# Fitting a nanobody to an acidic and aromatic surface

How can a binder cover greasy side chains without stranding the charges beside them? Burying an aromatic ring tends to pay, whereas taking water from a carboxylate is costly unless a polar partner replaces it. That was the problem posed by our target, a predicted nucleotidyltransferase from Bacillota.

The target sequence was: MCRKSEFNIIIEQMKKIYEKAFGENLVRIFLYGSYARGDYNEFSDIDLAAIAKGDRITLQKILEEVWDEAADLGLEYDTIISPTVIPFDEFERYKEILPYYRNIEAEGVVISA

The starting nanobody was: QVQLQESGGGLVQPGGSLRLSCAASGFTLSGYAMSWVRQAPGEGREWVSYIQPRKGRTYYADSVKGRFTIARDNVKNTLYLLMDSLKSDDTAVYYCARYGGIQLGDDYYGSEVVWGQGTQVTVSS

A model of the two together, with the target as the first chain:
């Protein structure tokens, strides 16, 4: 588990990684899960979800590169970072229907610039 | 139902080898980040090794680098930890863990780490 100052560094670096990966298509970044709720423990991962314009397959391919960078960053700070991406059209269409999207809306903290 | 079940632990002499297995059910193992974590008696859990979704880049703690190998078999949906040159300091309960993945969208439990029940490794002369 990282220190609070390290957590802020991780968040700022992940914002840059997401911005580089998705560019103009990036709509929003959520921190969600236990770190957003405040009930994390030493074994919790840092859960991040980008909302991005684009089709599912294209976004998944880009996400693989994001995972590469997130893994290197997490190893530096002895934590696991779990980045994901959600297509904007799907998020807007299903955010009140699908439990996963509802939970991101309900507990998520917007961290994007 | 998402489950992880470890096996392959046991008693081994220093310098020996073991292969741990982690059988995954209820999800496709290659779609998620996976790790091995260990807990020695009276200590907290310690990260051992990590494998990325899909591409399968692997990472190791300095204490095990060069001695341990993480691998997965996508046909059997099973994660492995191949342990060589075991030392007494490697004595611990070993857990596999599933983190987030590259699967999009609708995984209601995607924010929670999934743990197995653990398998005991004891290195003793």
């Amino acid at each position: 588990m990282c220190r609070k100052s390290e957590f802020n560094i991780i968040i700022e670096q992940m914002k840059k990684i997401y911005e580089k990966a998705f560019g103009e298509n990036l709509v929003r970044i959520f921190l969600y899960g236990s770190y957003a709720r405040g009930d994390y423990n030493e074994f919790s991962d840092i859960d991040l979800a980008a909302i991005a314009k684009g089709d599912r397959i294209t976004l998944q391919k880009i996400l693989e590169e994001v995972w590469d960078e997130a893994a290197d960053l997490g190893l530096e700070y002895d934590t696991i970072i779990s980045p994901t991406v959600i297509p904007f059209d799907e998020f807007e269409r299903y955010k009140e229907i699908l439990p996963y999207y509802r939970n991101i809306e309900a507990e998520g903290v917007v961290i994007s610039a | 139902q998402v489950q992880l079940q470890e096996s392959g632990g046991g008693l081994v002499q220093p310098g020996g080898s073991l292969r741990l297995s982690c059988a995954a059910s209820g999800f496709t193992l290659s779609g998620y980040a996976m790790s091995w974590v260990r807990q020695a008696p009276g200590e907290g859990r310690e990260w051992v090794s990590y494998i990325q979704p899909r591409k399968g880049r692997t990472y190791y703690a300095d204490s095990v680098k060069g001695r341990f190998t993480i691998a997965r078999d996508n046909v059997k949906n099973t994660l492995y930890l191949l342990m060589d040159s075991l030392k007494s300091d490697d004595t611990a309960v070993y857990y596999c863990a599933r983190y987030g993945g590259i699967q999009l969208g609708d995984d209601y439990y995607g924010s929670e780490v999934v743990w197995g029940q653990g398998t005991q490794v004891t290195v003793s002369s």

Every structure and binding effect here was computed, and none was measured. Numbering ran sequentially along each chain, with no antibody scheme. Each candidate carried substitutions in the binder and was compared with the baseline, the best design up to that point.

## 1. Gly100Leu

Gly100Leu added bulk to CDR3, the third binding loop. The starting design had no reliable placement on the target, so its contacts were unknown. Taken on its own, the substitution appeared to disfavor predicted binding. The candidate could not be placed either, leaving the cause open.

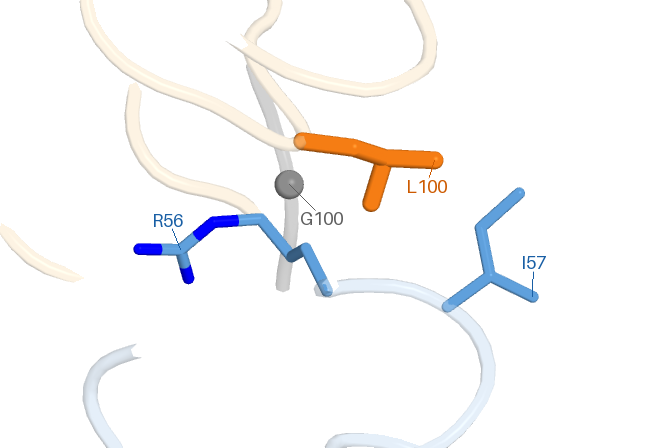
Gly100Leu overlaid near target Arg56 and Ile57, with the old residue gray, the new one orange and target residues blue. Throughout, dashed lines are the polar contacts of just the one model drawn; the text counts only contacts that most of the models share.

## 2. Gln52Arg

Gln52Arg put a positive charge in CDR2, replacing a glutamine with no known partners. Here, predicted binding went down. The geometry stayed uncertain and offered no explanation.

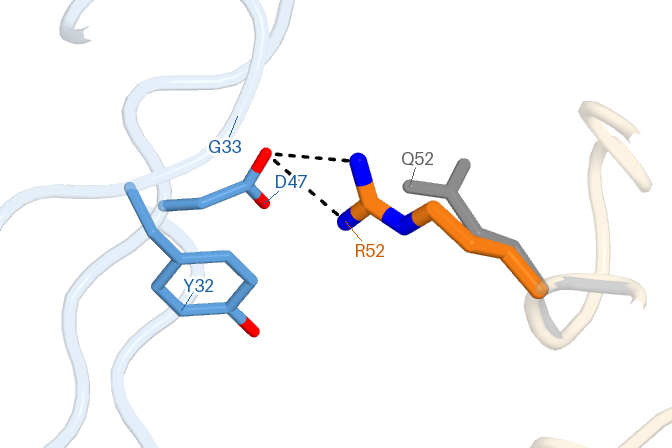
Gln52Arg overlaid near target Tyr32, Gly33 and Asp47.

## 3. Ser111Trp

Ser111Trp exchanged a small CDR3 residue, its contacts unknown, for a large ring. Following this substitution, the modelled complex was less stable. Bulk may have been the trouble, though no dependable structure showed it.

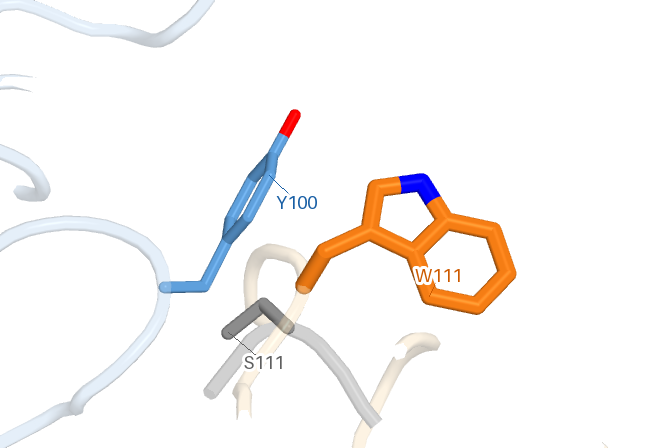
Ser111Trp overlaid near target Tyr100.

## 4. Pro53Trp + Tyr108Met

Pro53Trp + Tyr108Met altered CDR2 and CDR3, again without established contacts. This candidate's predicted affinity was lower than the baseline's. Its placement was unresolved, and neither substitution could be singled out.

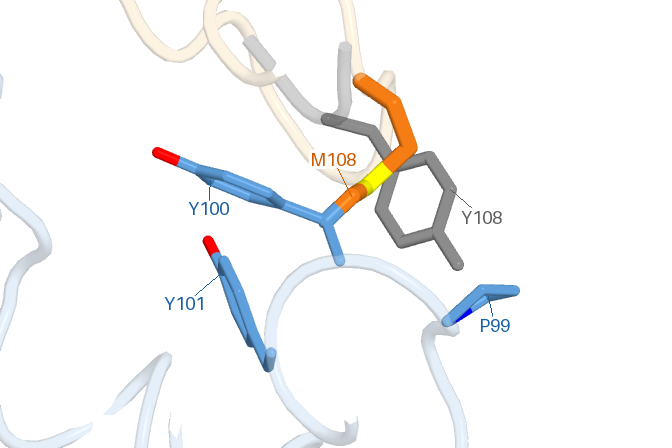
Tyr108Met overlaid near target Pro99, Tyr100 and Tyr101.

## 5. Lys55Asp

Lys55Asp reversed a CDR2 charge whose partners were still undefined. Upon this reversal, the complex was predicted to form less readily. No trustworthy contacts emerged, but repulsion from an acidic target was a plausible cause.

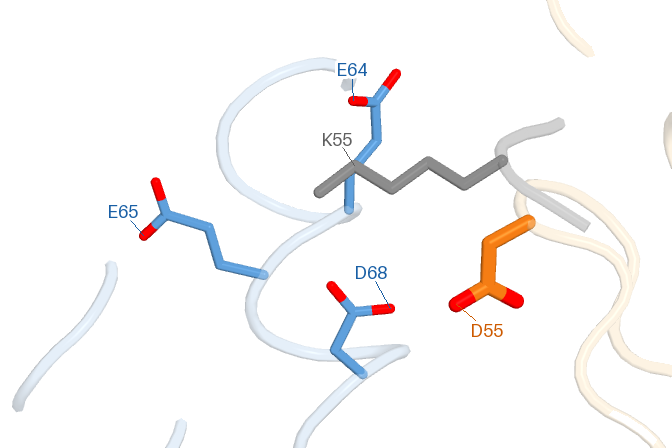
Lys55Asp with target Glu64, Glu65 and Asp68.

## 6. Asp107Glu

Asp107Glu lengthened a CDR3 acid with no assigned partner. The computed outcome for engagement of the target was essentially no change. Contacts remained unknown, though keeping the charge may have made the swap mild. The baseline stayed.

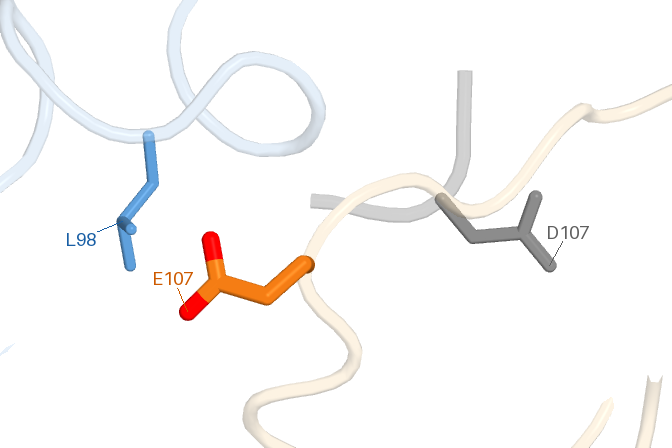
Asp107Glu overlaid near target Leu98.

## 7. Tyr99Asn + Ser111Lys

Tyr99Asn + Ser111Lys replaced two CDR3 residues whose surroundings were uncertain. Taken together, they appeared to disfavor binding in the prediction. Without a credible complex, the lost ring and added charge could not be judged separately.

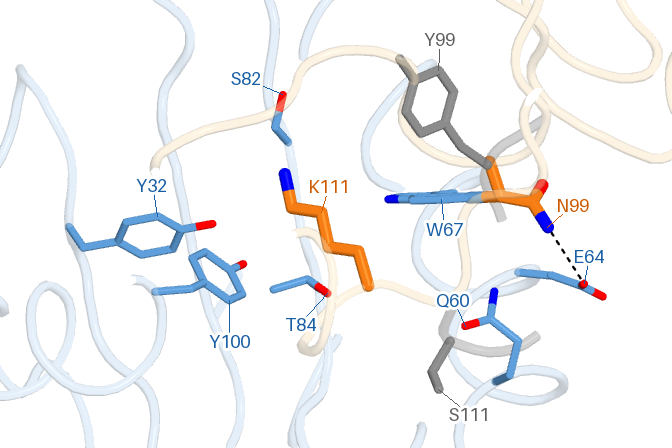
Tyr99Asn + Ser111Lys overlaid among target residues including Tyr32, Trp67, Ser82 and Tyr100.

## 8. Tyr99His + Ser111Gly

Tyr99His + Ser111Gly changed the same unplaced pair. This time predicted binding went up, and the candidate became the baseline.

The binder now took a defined position. Its His99 hydrogen-bonded to target Asp45 and rested against that residue and Ile80. Its Gly111 grazed target Tyr32, Gly33, Ser34 and Asp47. Histidine plausibly gave the acid a partner while glycine made room, but their contributions were not isolated.

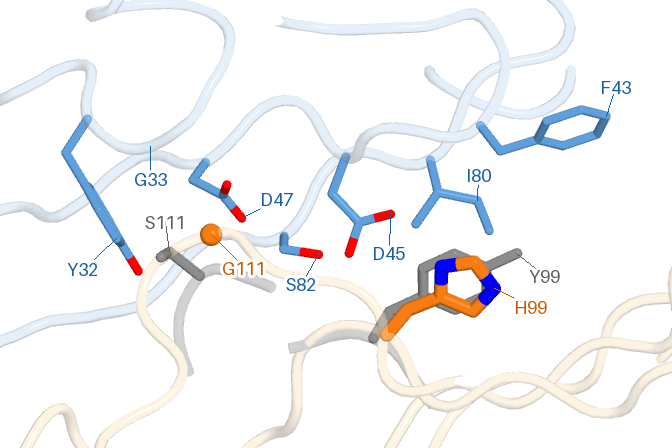
Tyr99His + Ser111Gly with target residues including Tyr32, Asp45, Asp47 and Ile80.

## 9. Gln52Thr

Gln52Thr shortened a CDR2 residue that lay against target Ala71. Following the substitution, the modelled complex was more stable, and threonine was carried forward.

Thr52 only brushed target Asp68 and Ala71. However, binder Lys55 gained a salt bridge to target Glu65, while binder Tyr59 and Ile102 settled against target Asp72 and Leu63, respectively. Binder Val37, Gln103 and Leu104 gave up contacts. The shorter side chain probably let its neighbours seat better, consistent with the earlier loss from the longer arginine.

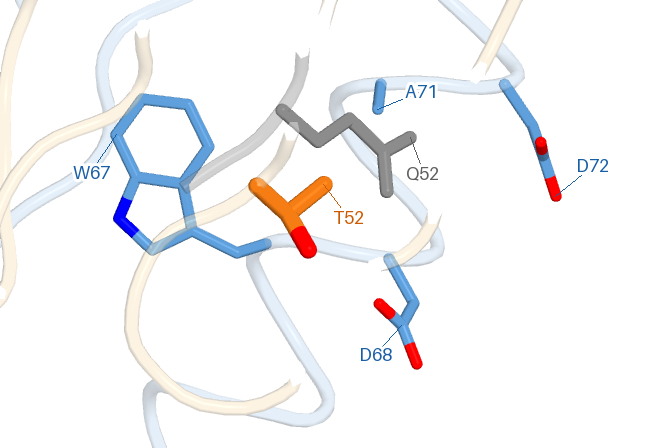
Gln52Thr with target Trp67, Asp68, Ala71 and Asp72.

## 10. Ala33Pro + Gly110His

Ala33Pro + Gly110His replaced a CDR1 alanine resting on target Trp67 and a CDR3 glycine skimming target Tyr100. Predicted affinity was far lower than the baseline's.

Pro33 met target Trp67 and Ile80, and His110 lightly touched target Tyr32 and Asn103. The binder shifted, breaking its Lys55 salt bridge to target Glu65 and its Tyr59 hydrogen bond to target Asp72. New packing elsewhere apparently could not compensate, and either substitution might have been responsible.

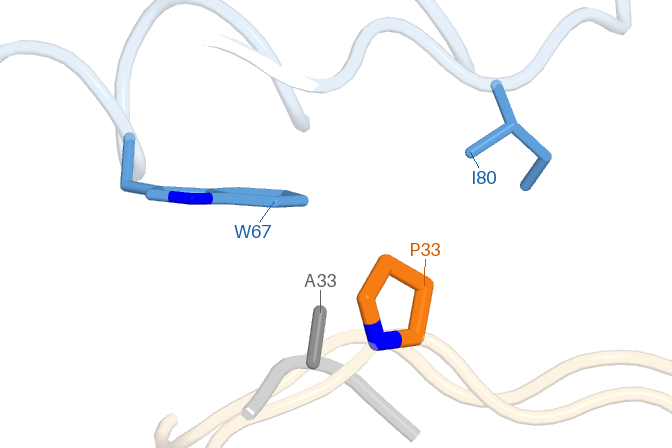
Ala33Pro with target Trp67 and Ile80.

## 11. Tyr59Lys + Gly101Ile

Next came Tyr59Lys + Gly101Ile. The CDR2 tyrosine covered target Ala71, Asp72 and Leu75 and hydrogen-bonded to Asp72. The CDR3 glycine grazed target Leu63, Trp67, Pro83 and Thr84. Upon these substitutions, the complex was expected to form far less readily.

Lys59 formed a salt bridge with target Asp72 and still met Leu75, but Ile101 merely brushed target Tyr100. Binder Gly100 lost its backbone hydrogen bond to target Ser82. Displacement of CDR3 seemed likely, although losing the tyrosine ring may also have mattered.

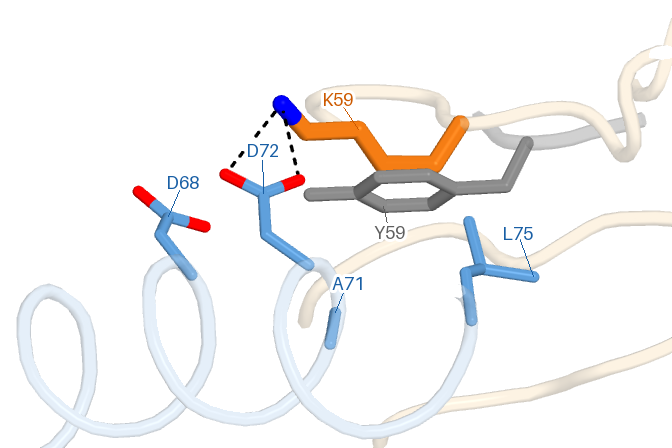
Tyr59Lys with target Asp68, Ala71, Asp72 and Leu75.

## 12. Pro53Phe

Pro53Phe replaced the CDR2 proline lying against target Trp67. The predicted outcome for engagement was a large loss. The binder could no longer be placed reliably. Proline's compact, rigid ring may have fitted where a larger aromatic could not.

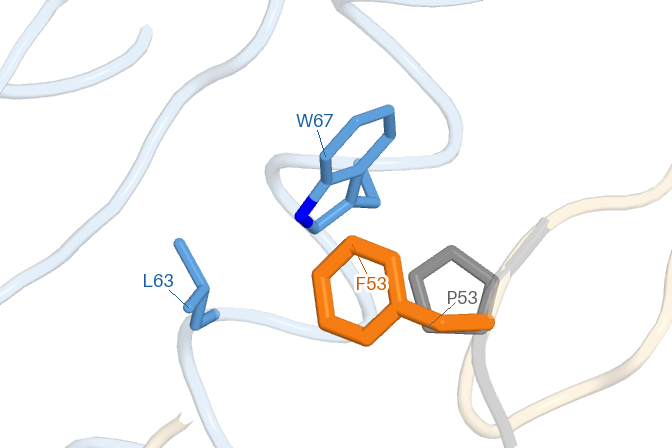
Pro53Phe overlaid near target Leu63 and Trp67.

## 13. Gly100Arg + Val113Leu

Gly100Arg + Val113Leu changed CDR3, where the glycine backbone bonded to target Ser82 and the valine skimmed target Phe43 and Asp45. Taken as a pair, they appeared binding-neutral in the calculation and were not kept.

Arg100 made a salt bridge to target Asp47, hydrogen-bonded to Tyr32 and lay along Trp67 and Ser82. Binder Leu113 and Val37 pressed against target Phe43. The cost of burying and ordering arginine may have cancelled these gains.

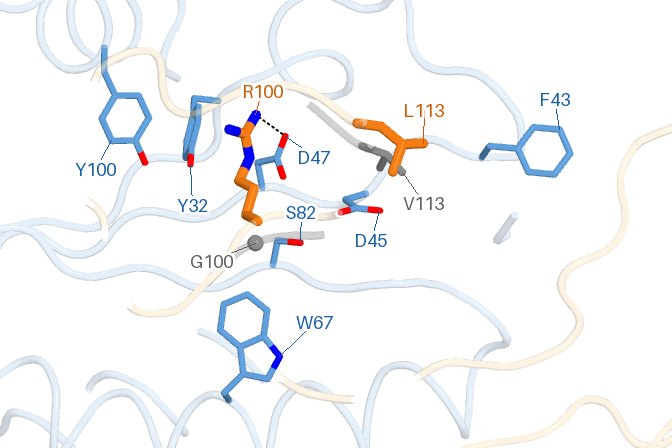
Gly100Arg + Val113Leu with target residues including Tyr32, Phe43, Asp47 and Ser82.

## 14. Gly101Leu

Gly101Leu added a side chain where CDR3 passed close to target Leu63, Trp67, Pro83 and Thr84. Here, predicted binding went down sharply. No reliable arrangement remained. As with the isoleucine candidate, the likely reading was that this spot lacked room for bulk.

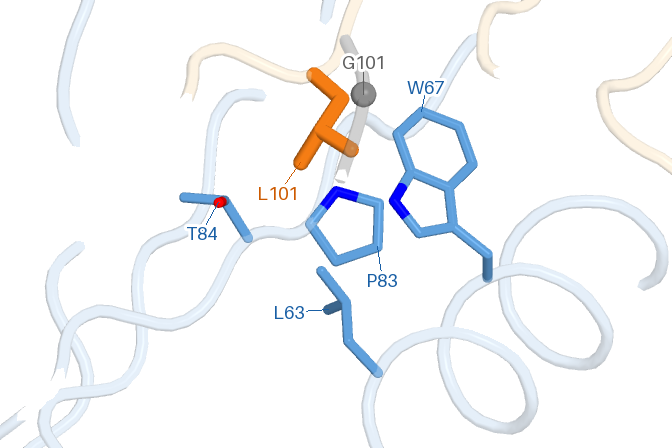
Gly101Leu with target Leu63, Trp67, Pro83 and Thr84.

## 15. Asp106Ile

Asp106Ile removed a CDR3 acid that had no persistent target contact. Following this change, the modelled complex was far more stable, and the candidate became the baseline.

Ile106 just reached target Leu98. Binder Tyr109 gained packing against target Asn103, while binder Tyr59 lost packing against target Asp72. These small changes hardly explained the effect. Removing negative charge near an acidic protein, or reshaping the loop, may have helped.

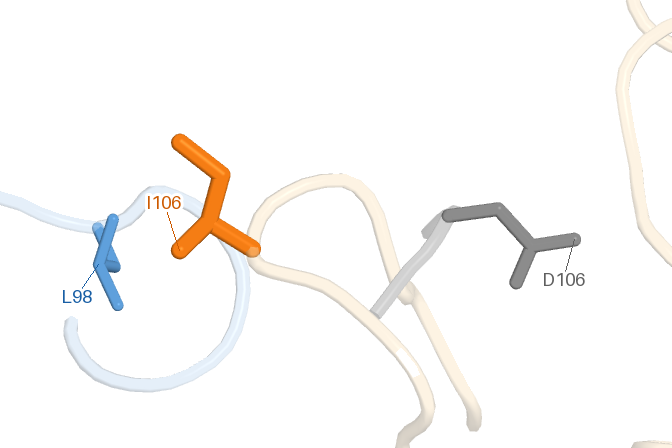
Asp106Ile overlaid near target Leu98.

## 16. Val113Asn

Val113Asn put an amide where the CDR3 valine lightly touched target Phe43 and Asp45. This candidate's computed affinity was far lower than the baseline's.

Asn113 hydrogen-bonded to target Asp45, and binder Gly105 and Tyr108 gained backbone bonds. But the binder lost its Gly100 bond to target Ser82, its Tyr108 packing on target Tyr100 and its Tyr109 packing on target Asn103. A nonpolar residue here seemed to keep the loop better seated.

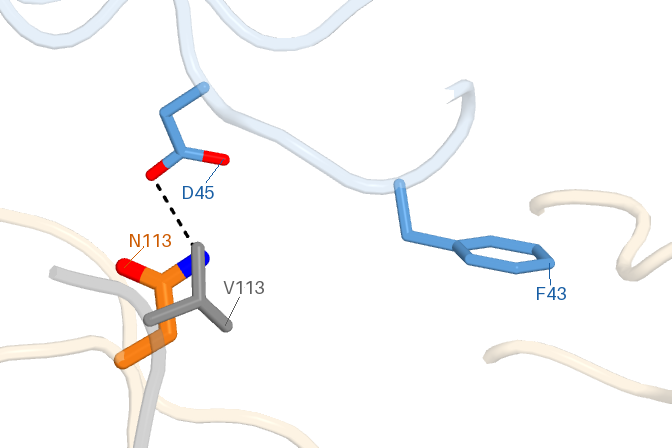
Val113Asn with target Phe43 and Asp45.

## 17. Gly111Asn

Gly111Asn enlarged the CDR3 residue grazing target Tyr32, Gly33 and Asp47. Upon substitution, the complex was predicted to form less readily.

Asn111 leaned on target Tyr32 and Asp47, but binder Tyr109 lost its packing against target Asn103. Together with the tryptophan and lysine candidates, this suggested a preference for glycine's small size or backbone freedom.

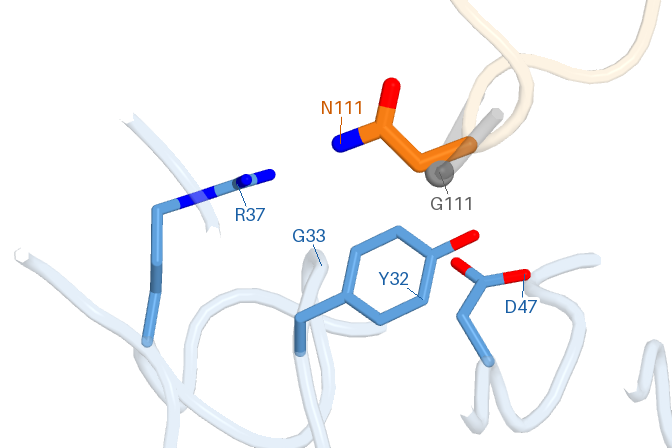
Gly111Asn with target Tyr32, Gly33, Arg37 and Asp47.

## 18. His99Leu + Tyr109Glu

His99Leu + Tyr109Glu changed two CDR3 rings. The histidine bonded to target Asp45 and touched Ile80, while the tyrosine covered target Pro99, Tyr100 and Asn103. The computed outcome for engagement was a heavy loss.

Leu99 retained only target Ile80, Glu109 found no lasting partner, and binder Gly100 lost its bond to target Ser82. Either the missing polar contacts or the lost aromatic packing could have dominated.

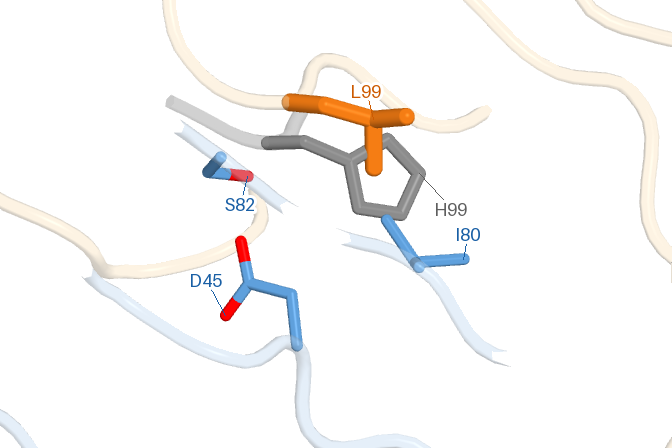
His99Leu with target Asp45, Ile80 and Ser82.

## What the target wanted

The best design was candidate 15, carrying Gln52Thr + Tyr99His + Asp106Ile + Ser111Gly, with predicted binding far better than the start's.

Its sequence was: QVQLQESGGGLVQPGGSLRLSCAASGFTLSGYAMSWVRQAPGEGREWVSYITPRKGRTYYADSVKGRFTIARDNVKNTLYLLMDSLKSDDTAVYYCARHGGIQLGIDYYGGEVVWGQGTQVTVSS

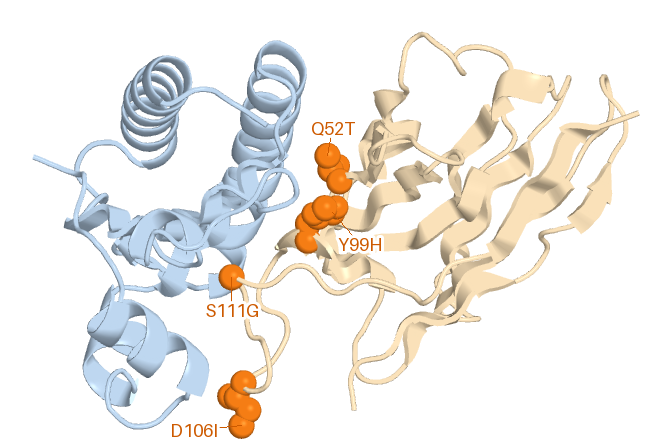
The final complex, with the target pale blue, the binder pale orange and side chains differing from the start as orange spheres.

The predictions favored a basic CDR2 facing the target's acidic helix. Binder Arg54 paired with target Glu64, binder Lys55 with target Glu65 and Asp68, and binder Arg57 with target Asp72. The binder's compact Ala33 and Pro53 covered target Trp67, with a short Thr52 nearby, while its aromatic Tyr59 and framework Trp47 covered target Leu75.

In CDR3, they favored histidine at 99 against target Asp45 and Ile80, and a close approach that let binder Gly100 and Gly101 bond through their backbones to target Ser82 and Thr84. Binder Ile102 and Gln103 engaged target Arg56, Gln60, Leu63 and Tyr101, and binder tyrosines 108 and 109 covered the patch around target Tyr100. Isoleucine was preferred to aspartate at binder position 106, with glycine at 111 and a nonpolar residue at 113.

They disfavored bulk at binder positions 52, 53, 101 and 111, and acids at 55 and 106. Above all, they favored keeping the loops seated over adding a contact that unsettled its neighbours.